The target is YALI0E26939p, from saccharomyceta.

Target sequence: MEPPLVWIDCEMTGLDHKNDQIIEICCLLTDDNLQVIDPKGYEAVIHCPKEKLDAMSAWCVEHHGQSGLTQKCIESTKTMTEVEEELLAYIKRFVPRKGAGVLAGNSVHQDRVFLAKDMPKIDEHLHYRILDVSSIKEAMKRHNPKMSRKVPRKVSAHTARSDIEESIAELQWYYTNYFRKS

Starting minibinder: NKIAEELEYYYNTFDYIERYYLYLIRELIEEYKKTGSLKVLEEIEELYENLMEIAEDHRKAFNKTIEKAKQ

Computed backbone of the complex, before any changes:
């Protein structure tokens, strides 16, 4: 029996995994029918000094400023370690066995690189494989371009939680419309 | 019917996580038969306690939905 999928989306200060950091994280867990097991999920904003936030790329400064994330980072009192421990406890509640939970999302390999650096306890608790919805999308675009145009468009709601919900809905669409029914 | 959909949602998600926990506990019982390990017994105990916490949270959510239907 397969464990819940562990859906994670991160917002970062930038794309440089060596010098940038996670500033927001959201986690949802899904059952074998891609239903969210616990609607509350886990969400946190991690404190980041104004100086580091001001040093982000122009795109990040505008994007995180427009979404309100920059201000939330300044105001947050949560450290990376505190969020790591809270998130680990949350995941363990539904995926108690180390190495069993498969990380899921769109382009989630990038999130995993940051998790391995900033939250190694999370990375170590997860299975080494990922379920990357973006990889299924790339396969479908090449295999059946007509069907790929029917995939529901993303609204780009600009939150980590909404991004996860869109990724789950995209995978559900593939289950229903692209994958062979028994 | 909105109430029926909520009840079915809680039933399906709890049914899934309960089955997954019982699957894990069964695997650990087999491991205990082979090893006699006290660590394995502690792991079974922890899983059982976690499942009871999940069940209590589920019961509360399920009961809230029923209370809405009575209004």
């Amino acid at each position: 029996m397969e464990p819940p999928l562990v859906w994670i989306d991160c917002e970062m200060t930038g794309l440089d995994h060596k010098n940038d950091q996670i500033i927001e994280i959201c986690c949802l867990l899904t059952d074998d029918n891609l239903q969210v097991i616990d609607p509350k999920g886990y969400e946190a904003v991690i404190h980041c000094p104004k100086e580091k936030l001001d040093a982000m790329s122009a795109w990040c400064v505008e994007h995180h400023g427009q979404s309100g994330l920059t201000q939330k980072c300044i105001e947050s009192t949560k450290t990376m370690t505190e969020v790591e421990e809270e998130l680990l406890a949350y995941i363990k509640r539904f995926v108690p066995r180390k190495g069993a939970g498969v990380l899921a999302g769109n382009s989630v390999h990038q999130d995993r690189v940051f998790l391995a650096k900033d939250m190694p306890k999370i990375d170590e608790h997860l299975h080494y494989r990922i379920l990357d919805v973006s990889s299924i999308k790339e396969a479908m675009k090449r295999h059946n371009p007509k069907m790929s145009r029917k995939v529901p468009r993303k609204v780009s709601a600009h939150t980590a939680r909404s991004d996860i919900e869109e990724s789950i809905a995209e995978l559900q669409w593939y289950y229903t419309n692209y994958f062979r029914k028994s | 019917n909105k109430i029926a959909e909520e009840l079915e949602y809680y039933y399906n998600t709890f049914d899934y996580i309960e089955r997954y926990y019982l699957y894990l506990i069964r695997e650990l019982i087999e491991e205990y038969k082979k090893t006699g390990s006290l660590k394995v017994l502690e792991e079974i105990e922890e899983l059982y306690e976690n499942l009871m916490e999940i069940a209590e949270d589920h019961r509360k959510a399920f009961n809230k939905t029923i209370e809405k239907a009575k209004q």

All structures and binding effects here are computed estimates, and none has been tested by experiment.

## Mutant 1

Q: The starting design is our reference. Its Y20, on helix 1, rests against target M1, E2, P3 and P4, while I54, on helix 2, meets target R93. What does Y20H/I54V do?

A: Predicted affinity falls sharply, and no reliable pose emerges. Both replacements are smaller and may leave gaps, though their effects cannot be separated.

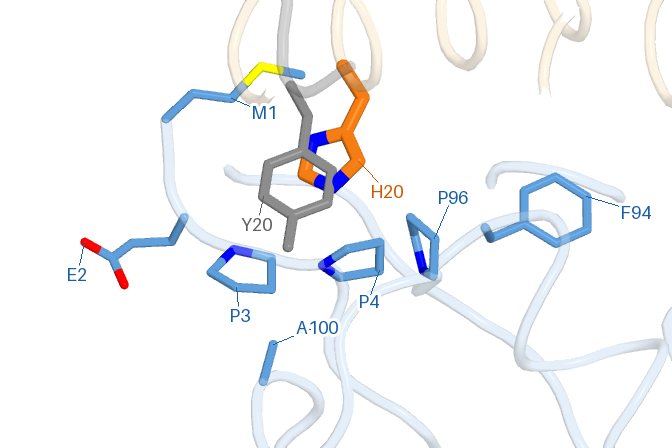
Y20H near target M1 to P4 and P96, with the old side chain gray, the new one orange and target residues blue. Each close-up shows one of several predicted models, with close polar atoms joined by dashes; some don't hold up in repeat predictions, and the text doesn't count them.

## Mutant 2

Q: On binder helix 1, Y16 touches target M1, P4, D31, D32 and I37 and hydrogen-bonds to the E2 and P3 backbone. Binder R19 touches target M1. How does Y16R/R19M fare?

A: It is a poorer predicted binder. M19 keeps the M1 contact, while R16 touches only D31 and D32, forming a salt bridge with D32. That charge pair probably cannot replace the ring's broad packing.

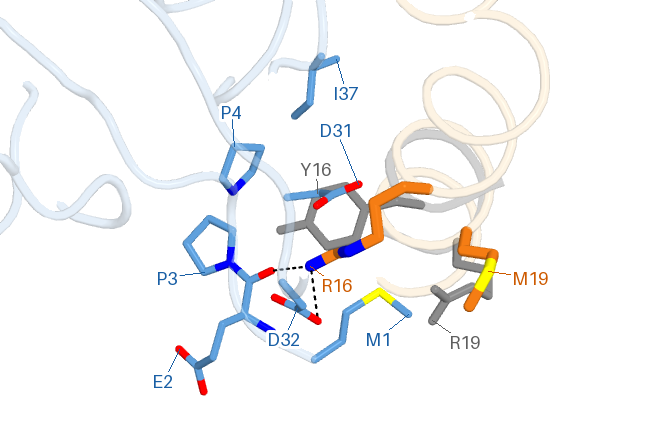
Y16R/R19M with target M1, P4, D31, D32 and I37.

## Mutant 3

Q: Binder T13, on helix 1, lies against target I37, and N50, on helix 2, has no stable contact. What follows from T13V/N50E?

A: A predicted gain makes this the new reference. V13 sits against target D38 and F94, and E50 grazes P96. Binder Y9 trades its hydrogen bond to the target V36 backbone for one to D38 and adds packing on D38 and K40, while binder Y16 loses its backbone bonds. Replacing threonine's hydroxyl with a methyl plausibly suits the nonpolar F94, but either mutation could be responsible.

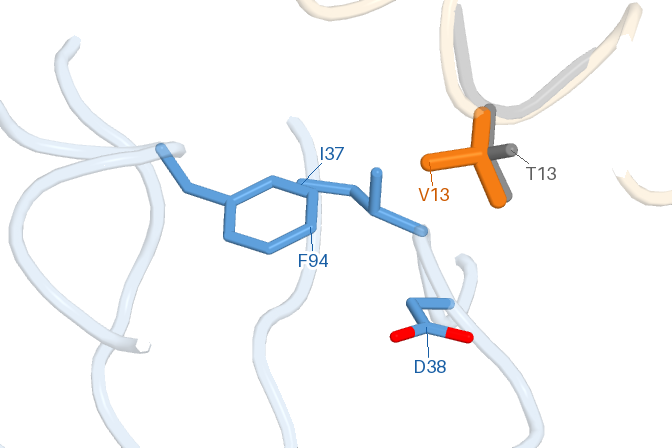
T13V with target I37, D38 and F94, the old binder superimposed on the new pose.

## Mutant 4

Q: Binder Y20 now covers target M1, P3, P4 and P96. Its neighbor Y21 touches P96 and hydrogen-bonds to the backbone of target K92 and R93. Both positions stay aromatic in Y20W/Y21F; what happens?

A: The predicted loss is large, with no dependable pose. Tryptophan may fit poorly, and phenylalanine lacks the bonding hydroxyl. Aromatic character alone seems insufficient.

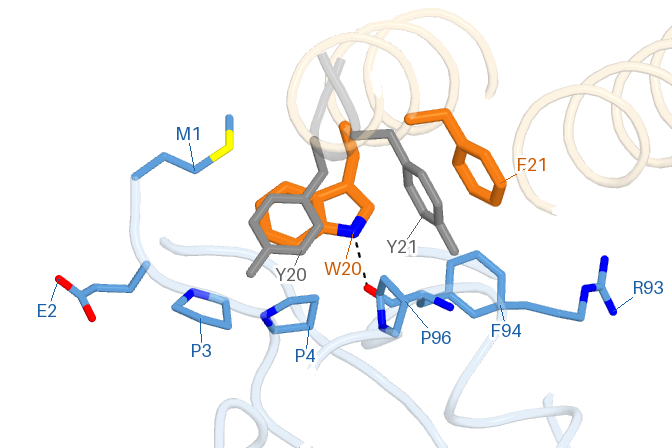
Y20W/Y21F beside target M1 to P4, R93, F94 and P96.

## Mutant 5

Q: Y21M/E43Q changes that same binder Y21 along with E43, which forms a salt bridge from helix 2 to target R97. What should we expect?

A: The pair is predicted to be severely damaging, and its placement is uncertain. Methionine cannot donate tyrosine's hydrogen bond and glutamine has no charge, so polar anchoring is probably weakened on both helices.

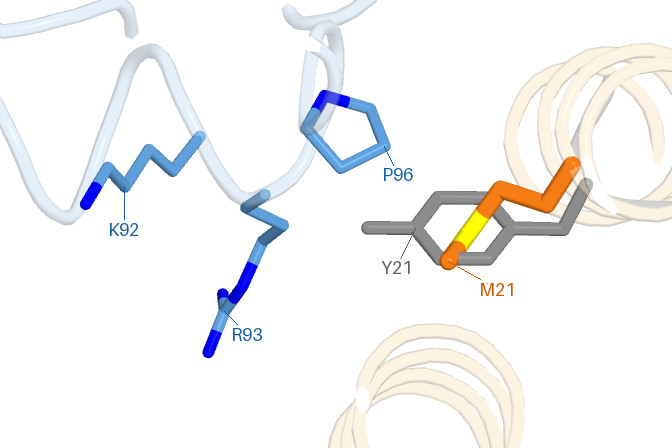
Y21M near target K92, R93 and P96.

## Mutant 6

Q: Binder Y9, on helix 1, hydrogen-bonds to target D38 and lies along D38, P39 and K40. Binder I54 meets target R93. Where does Y9W/I54L take us?

A: Predicted affinity falls. W9 and L54 keep the same partners, including the hydrogen bond, so the contacts do not explain the decline.

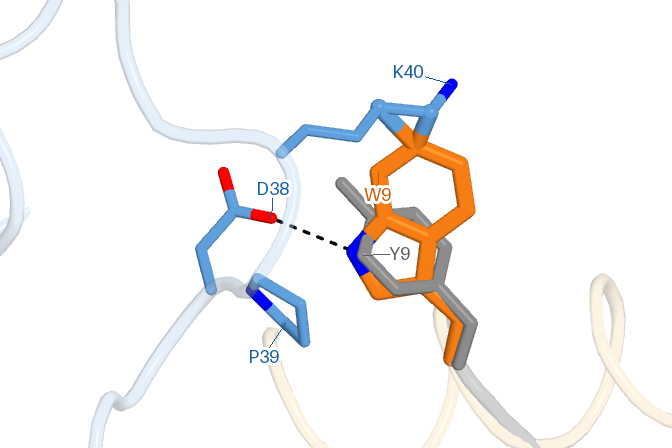
Y9W alongside target D38, P39 and K40.

## Mutant 7

Q: Binder Y16 contacts target M1, P4, D31 and I37, and Y23, further along helix 1, touches M1. What is the effect of Y16K/Y23D?

A: This is a much poorer predicted binder, without a convincing pose. Charged groups replace both rings, likely depriving the target's N-terminus of nonpolar cover.

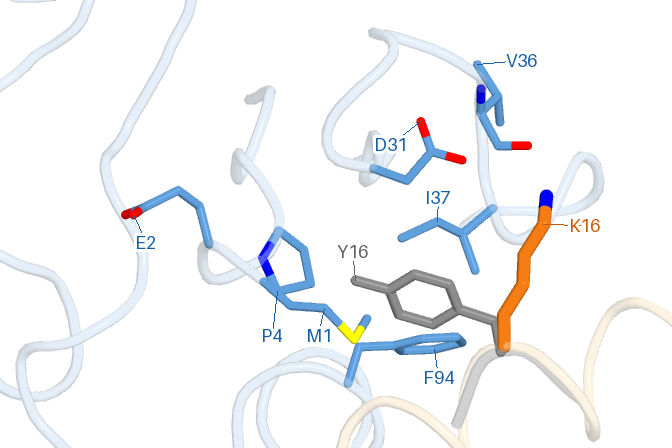
Y16K superimposed on the earlier pose, near target M1, P4, D31 and I37.

## Mutant 8

Q: Neither E45 nor H58, both on binder helix 2, holds a steady contact with the target. What comes of E45Q/H58Y?

A: The pair is predicted to be advantageous and becomes the reference. Q45 still has no lasting partner, and Y58 only brushes target R93. A ring beside arginine could help, but such a faint contact does not establish the cause or which mutation matters.

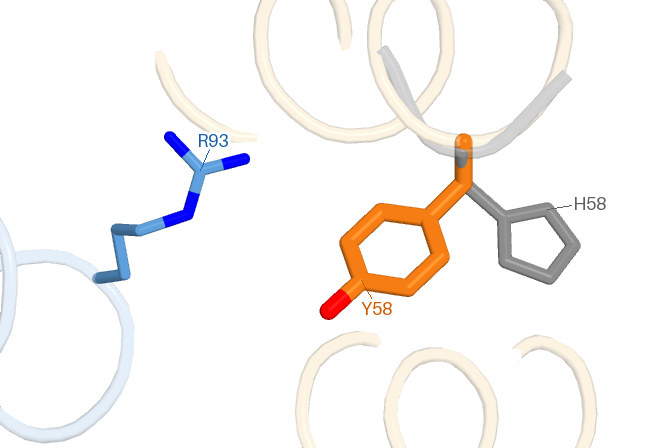
H58Y near target R93.

## Mutant 9

Q: Binder Y16 still meets target M1, P4, D31 and I37, while L24, also on helix 1, presses against target P96 and R97. How about Y16K/L24Q?

A: There is a steep predicted loss and no trustworthy pose. Glutamine may suit the proline surface less well than leucine. Every mutant that puts a positive charge at 16 has scored behind its reference, suggesting that the ring matters more than pairing with nearby target aspartates, though each carries a second mutation.

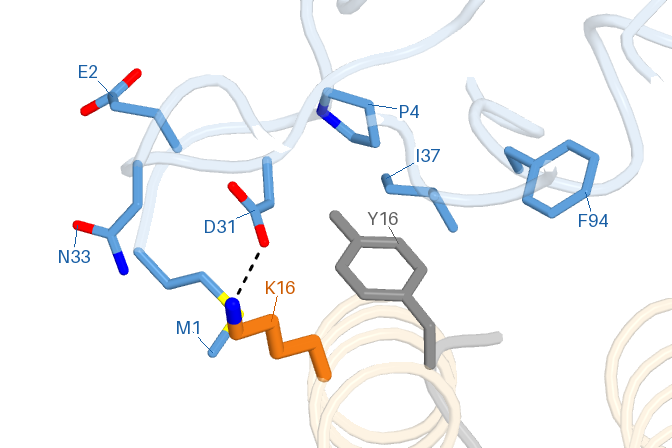
Y16K among target M1, P4, D31 and I37.

## Mutant 10

Q: Binder L24 contacts target P96 and R97, and binder I54 contacts target R93. What if both become aromatic, in L24Y/I54Y?

A: Predicted affinity drops heavily, and the binder cannot be placed with confidence. One or both sites may lack room for a rigid ring.

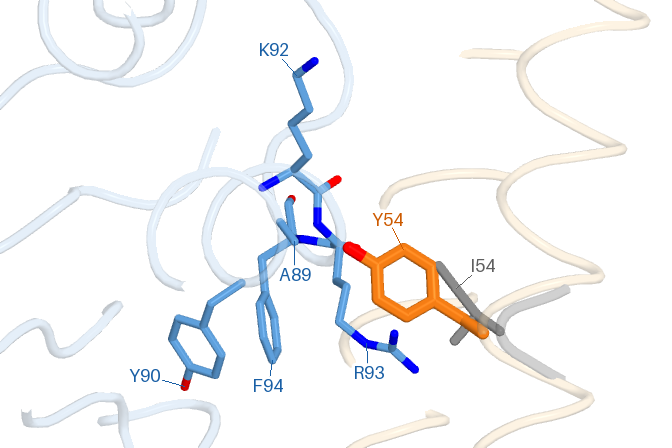
I54Y overlaid on the earlier pose, near target K92, R93 and F94.

## Mutant 11

Q: E49 and K64, on binder helix 2, have no persistent target partners. What does E49N/K64E change?

A: The mutations are predicted to be tolerated, with essentially no change, and the reference stays. Neither new residue engages the target steadily, which probably explains the indifference to charge here.

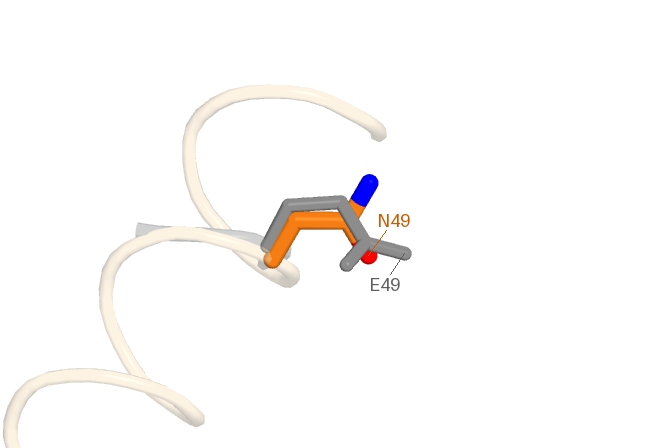
E49N, with no target residue close enough to draw.

## Mutant 12

Q: Binder Y21 hydrogen-bonds to the target K92 and R93 backbone and packs against R93 and P96. Binder I54 also touches R93. How does Y21Q/I54F compare?

A: A large predicted loss results. Q21 keeps the R93 hydrogen bond and P96 contact but loses K92. F54 touches R93, as binder I17 now does, while the salt bridge from binder D57 to R93 disappears, along with binder Y20's contact with P96. The bulkier F54 may disturb the arrangement around this arginine.

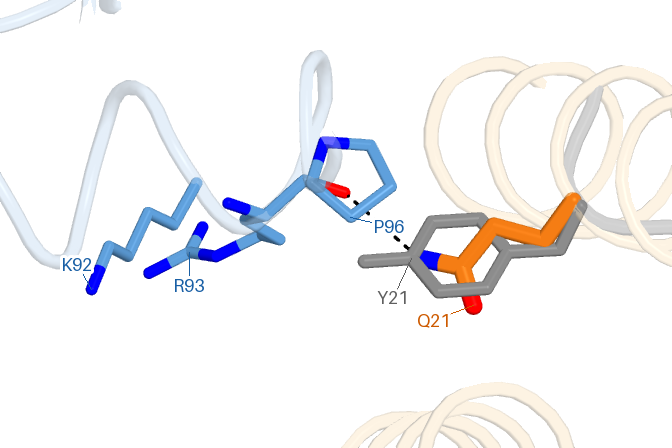
Y21Q beside target K92, R93 and P96.

## Mutant 13

Q: Binder Y9 lies along target D38, P39 and K40, and D57, on helix 2, pairs with target R93. What is the outlook for Y9E/D57W?

A: It is predicted to be highly damaging, leaving no credible pose. Glutamate may be repelled by D38, to which tyrosine hydrogen-bonds, and tryptophan cannot form the salt bridge.

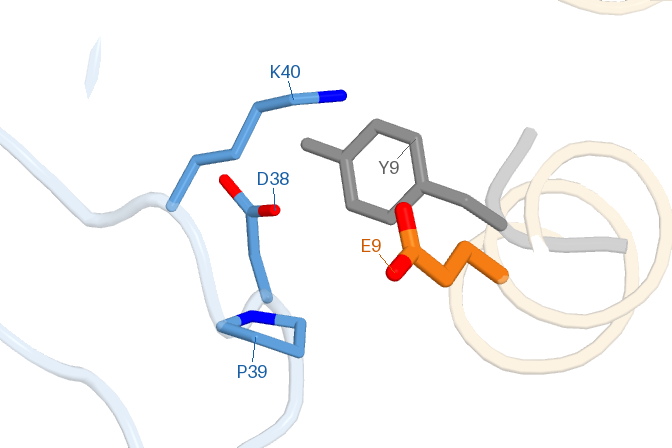
Y9E near target D38, P39 and K40.

## Mutant 14

Q: Binder I17, on helix 1, rests on target F94. What happens when it changes together with R93's salt-bridge partner, in I17E/D57Q?

A: Predicted affinity falls a long way, and the pose is unresolved. Placing a carboxylate against phenylalanine is probably costly, and neutral glutamine gives up the charge attraction to R93.

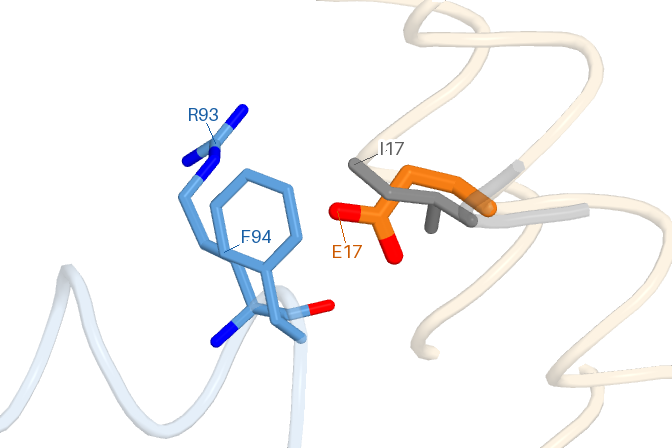
I17E laid onto the earlier pose, beside target R93 and F94.

## Mutant 15

Q: Binder I17 touches target F94, and binder Y21 engages target K92, R93 and P96. How does I17M/Y21H perform?

A: It is a poorer predicted binder. M17 keeps F94 and adds R93, while H21 retains only P96. The lost backbone bonding may contribute, but Y21Q/I54F keeps part of it and suffers more, so those bonds alone cannot account for the outcomes.

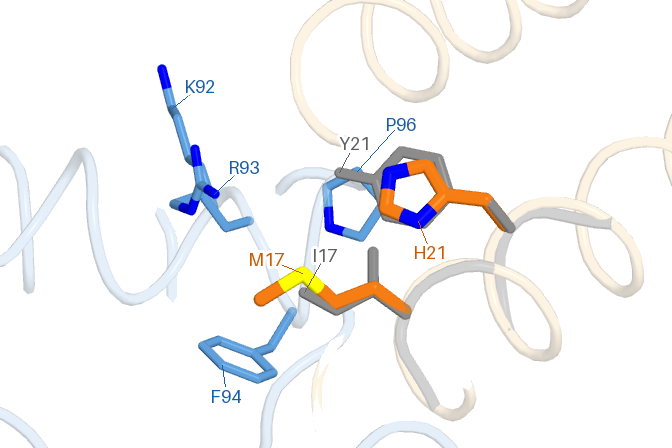
I17M/Y21H with target K92, R93, F94 and P96.

## Mutant 16

Q: Binder Y20 spans target M1, P3, P4 and P96, and binder E43 pairs with target R97. What does Y20R/E43L bring?

A: The predicted loss is severe. R20 hydrogen-bonds to the M1 and E2 backbone and still touches M1 and P3, but gives up P4 and P96. L43 has no stable partner, and binder Y16 picks up target F94. The new contacts apparently cannot repay the lost proline packing and salt bridge.

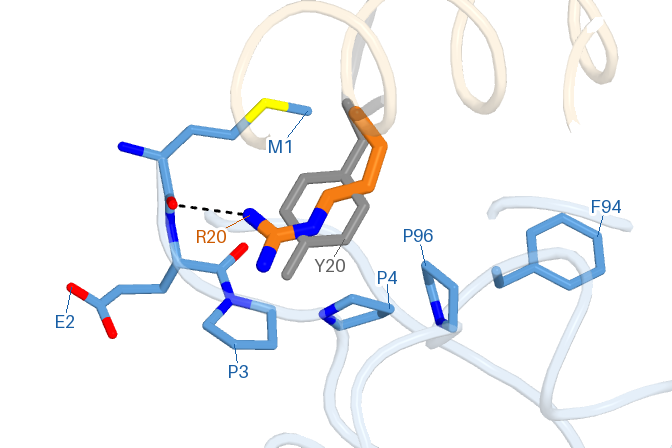
Y20R among target M1 to P4, F94 and P96.

## Mutant 17

Q: Binder D57 forms a salt bridge with target R93, which binder Y58 lightly touches. What is the result of D57F/Y58W?

A: The mutant is a far poorer predicted binder, with no well-defined pose. Rings can stack on arginine, yet every mutant that removes D57 suffers heavily, suggesting that its negative charge is important.

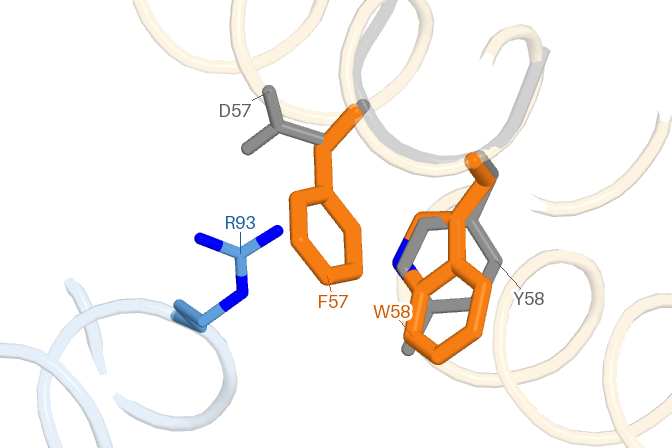
D57F/Y58W superimposed on the earlier pose, near target R93.

## Mutant 18

Q: Binder V13 sits against target D38 and F94, and binder E43 pairs with target R97. How does V13D/E43F turn out?

A: Predicted affinity plunges, and no reliable pose is found. Aspartate would face a like charge and a nonpolar ring, while phenylalanine, like glutamine and leucine at 43, cannot supply the salt bridge.

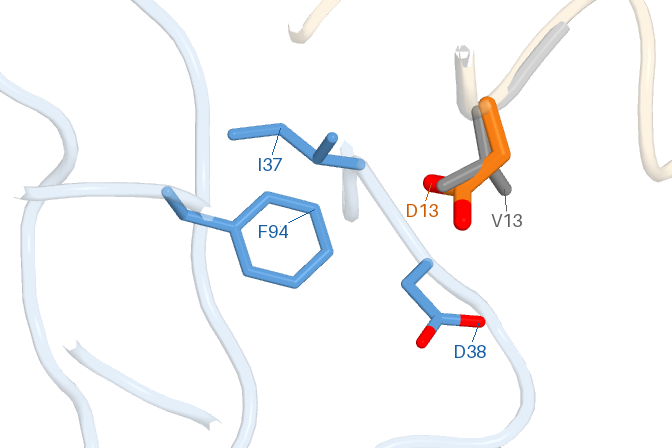
V13D overlaid on the earlier pose, near target I37, D38 and F94.

## What the target wants

The best design is mutant 8, which carries T13V/E45Q/N50E/H58Y. It is a far better predicted binder than the start, and its interface is modeled with confidence.

Final minibinder: NKIAEELEYYYNVFDYIERYYLYLIRELIEEYKKTGSLKVLEEIQELYEELMEIAEDYRKAFNKTIEKAKQ

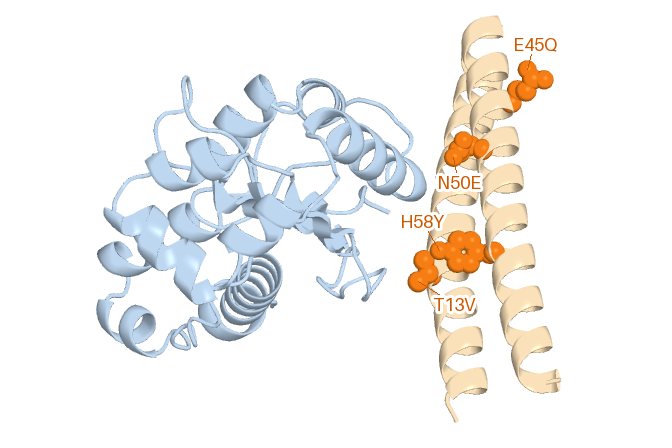
The whole final complex, with the target pale blue, the binder pale orange and side chains that differ from the start as orange spheres.

Since all mutations come in pairs, the preferences of single positions remain inferences. On binder helix 1, the predictions favor tyrosines that combine packing with hydrogen bonding: Y9 at target D38 to K40, Y21 at the K92 and R93 backbone and P96, and Y23 at M1. They also favor the rings of Y16 and Y20 over the target's N-terminal residues, with Y16 reaching D31 and I37 and Y20 reaching P96.

Aliphatic binder residues fill in the rest: V13 and I17 against target F94, L24 and the unvaried L47 against P96, and I54 against R93. On helix 2, the predictions favor acids facing the target's arginines, E43 for R97 and D57 for R93, while binder positions 49 and 64 appear permissive.

The changes to avoid, by these predictions, are replacing the interface tyrosines even with other aromatics, putting acids at binder positions 9, 13 or 17, forcing rings into 24 or 54, and removing either salt bridge.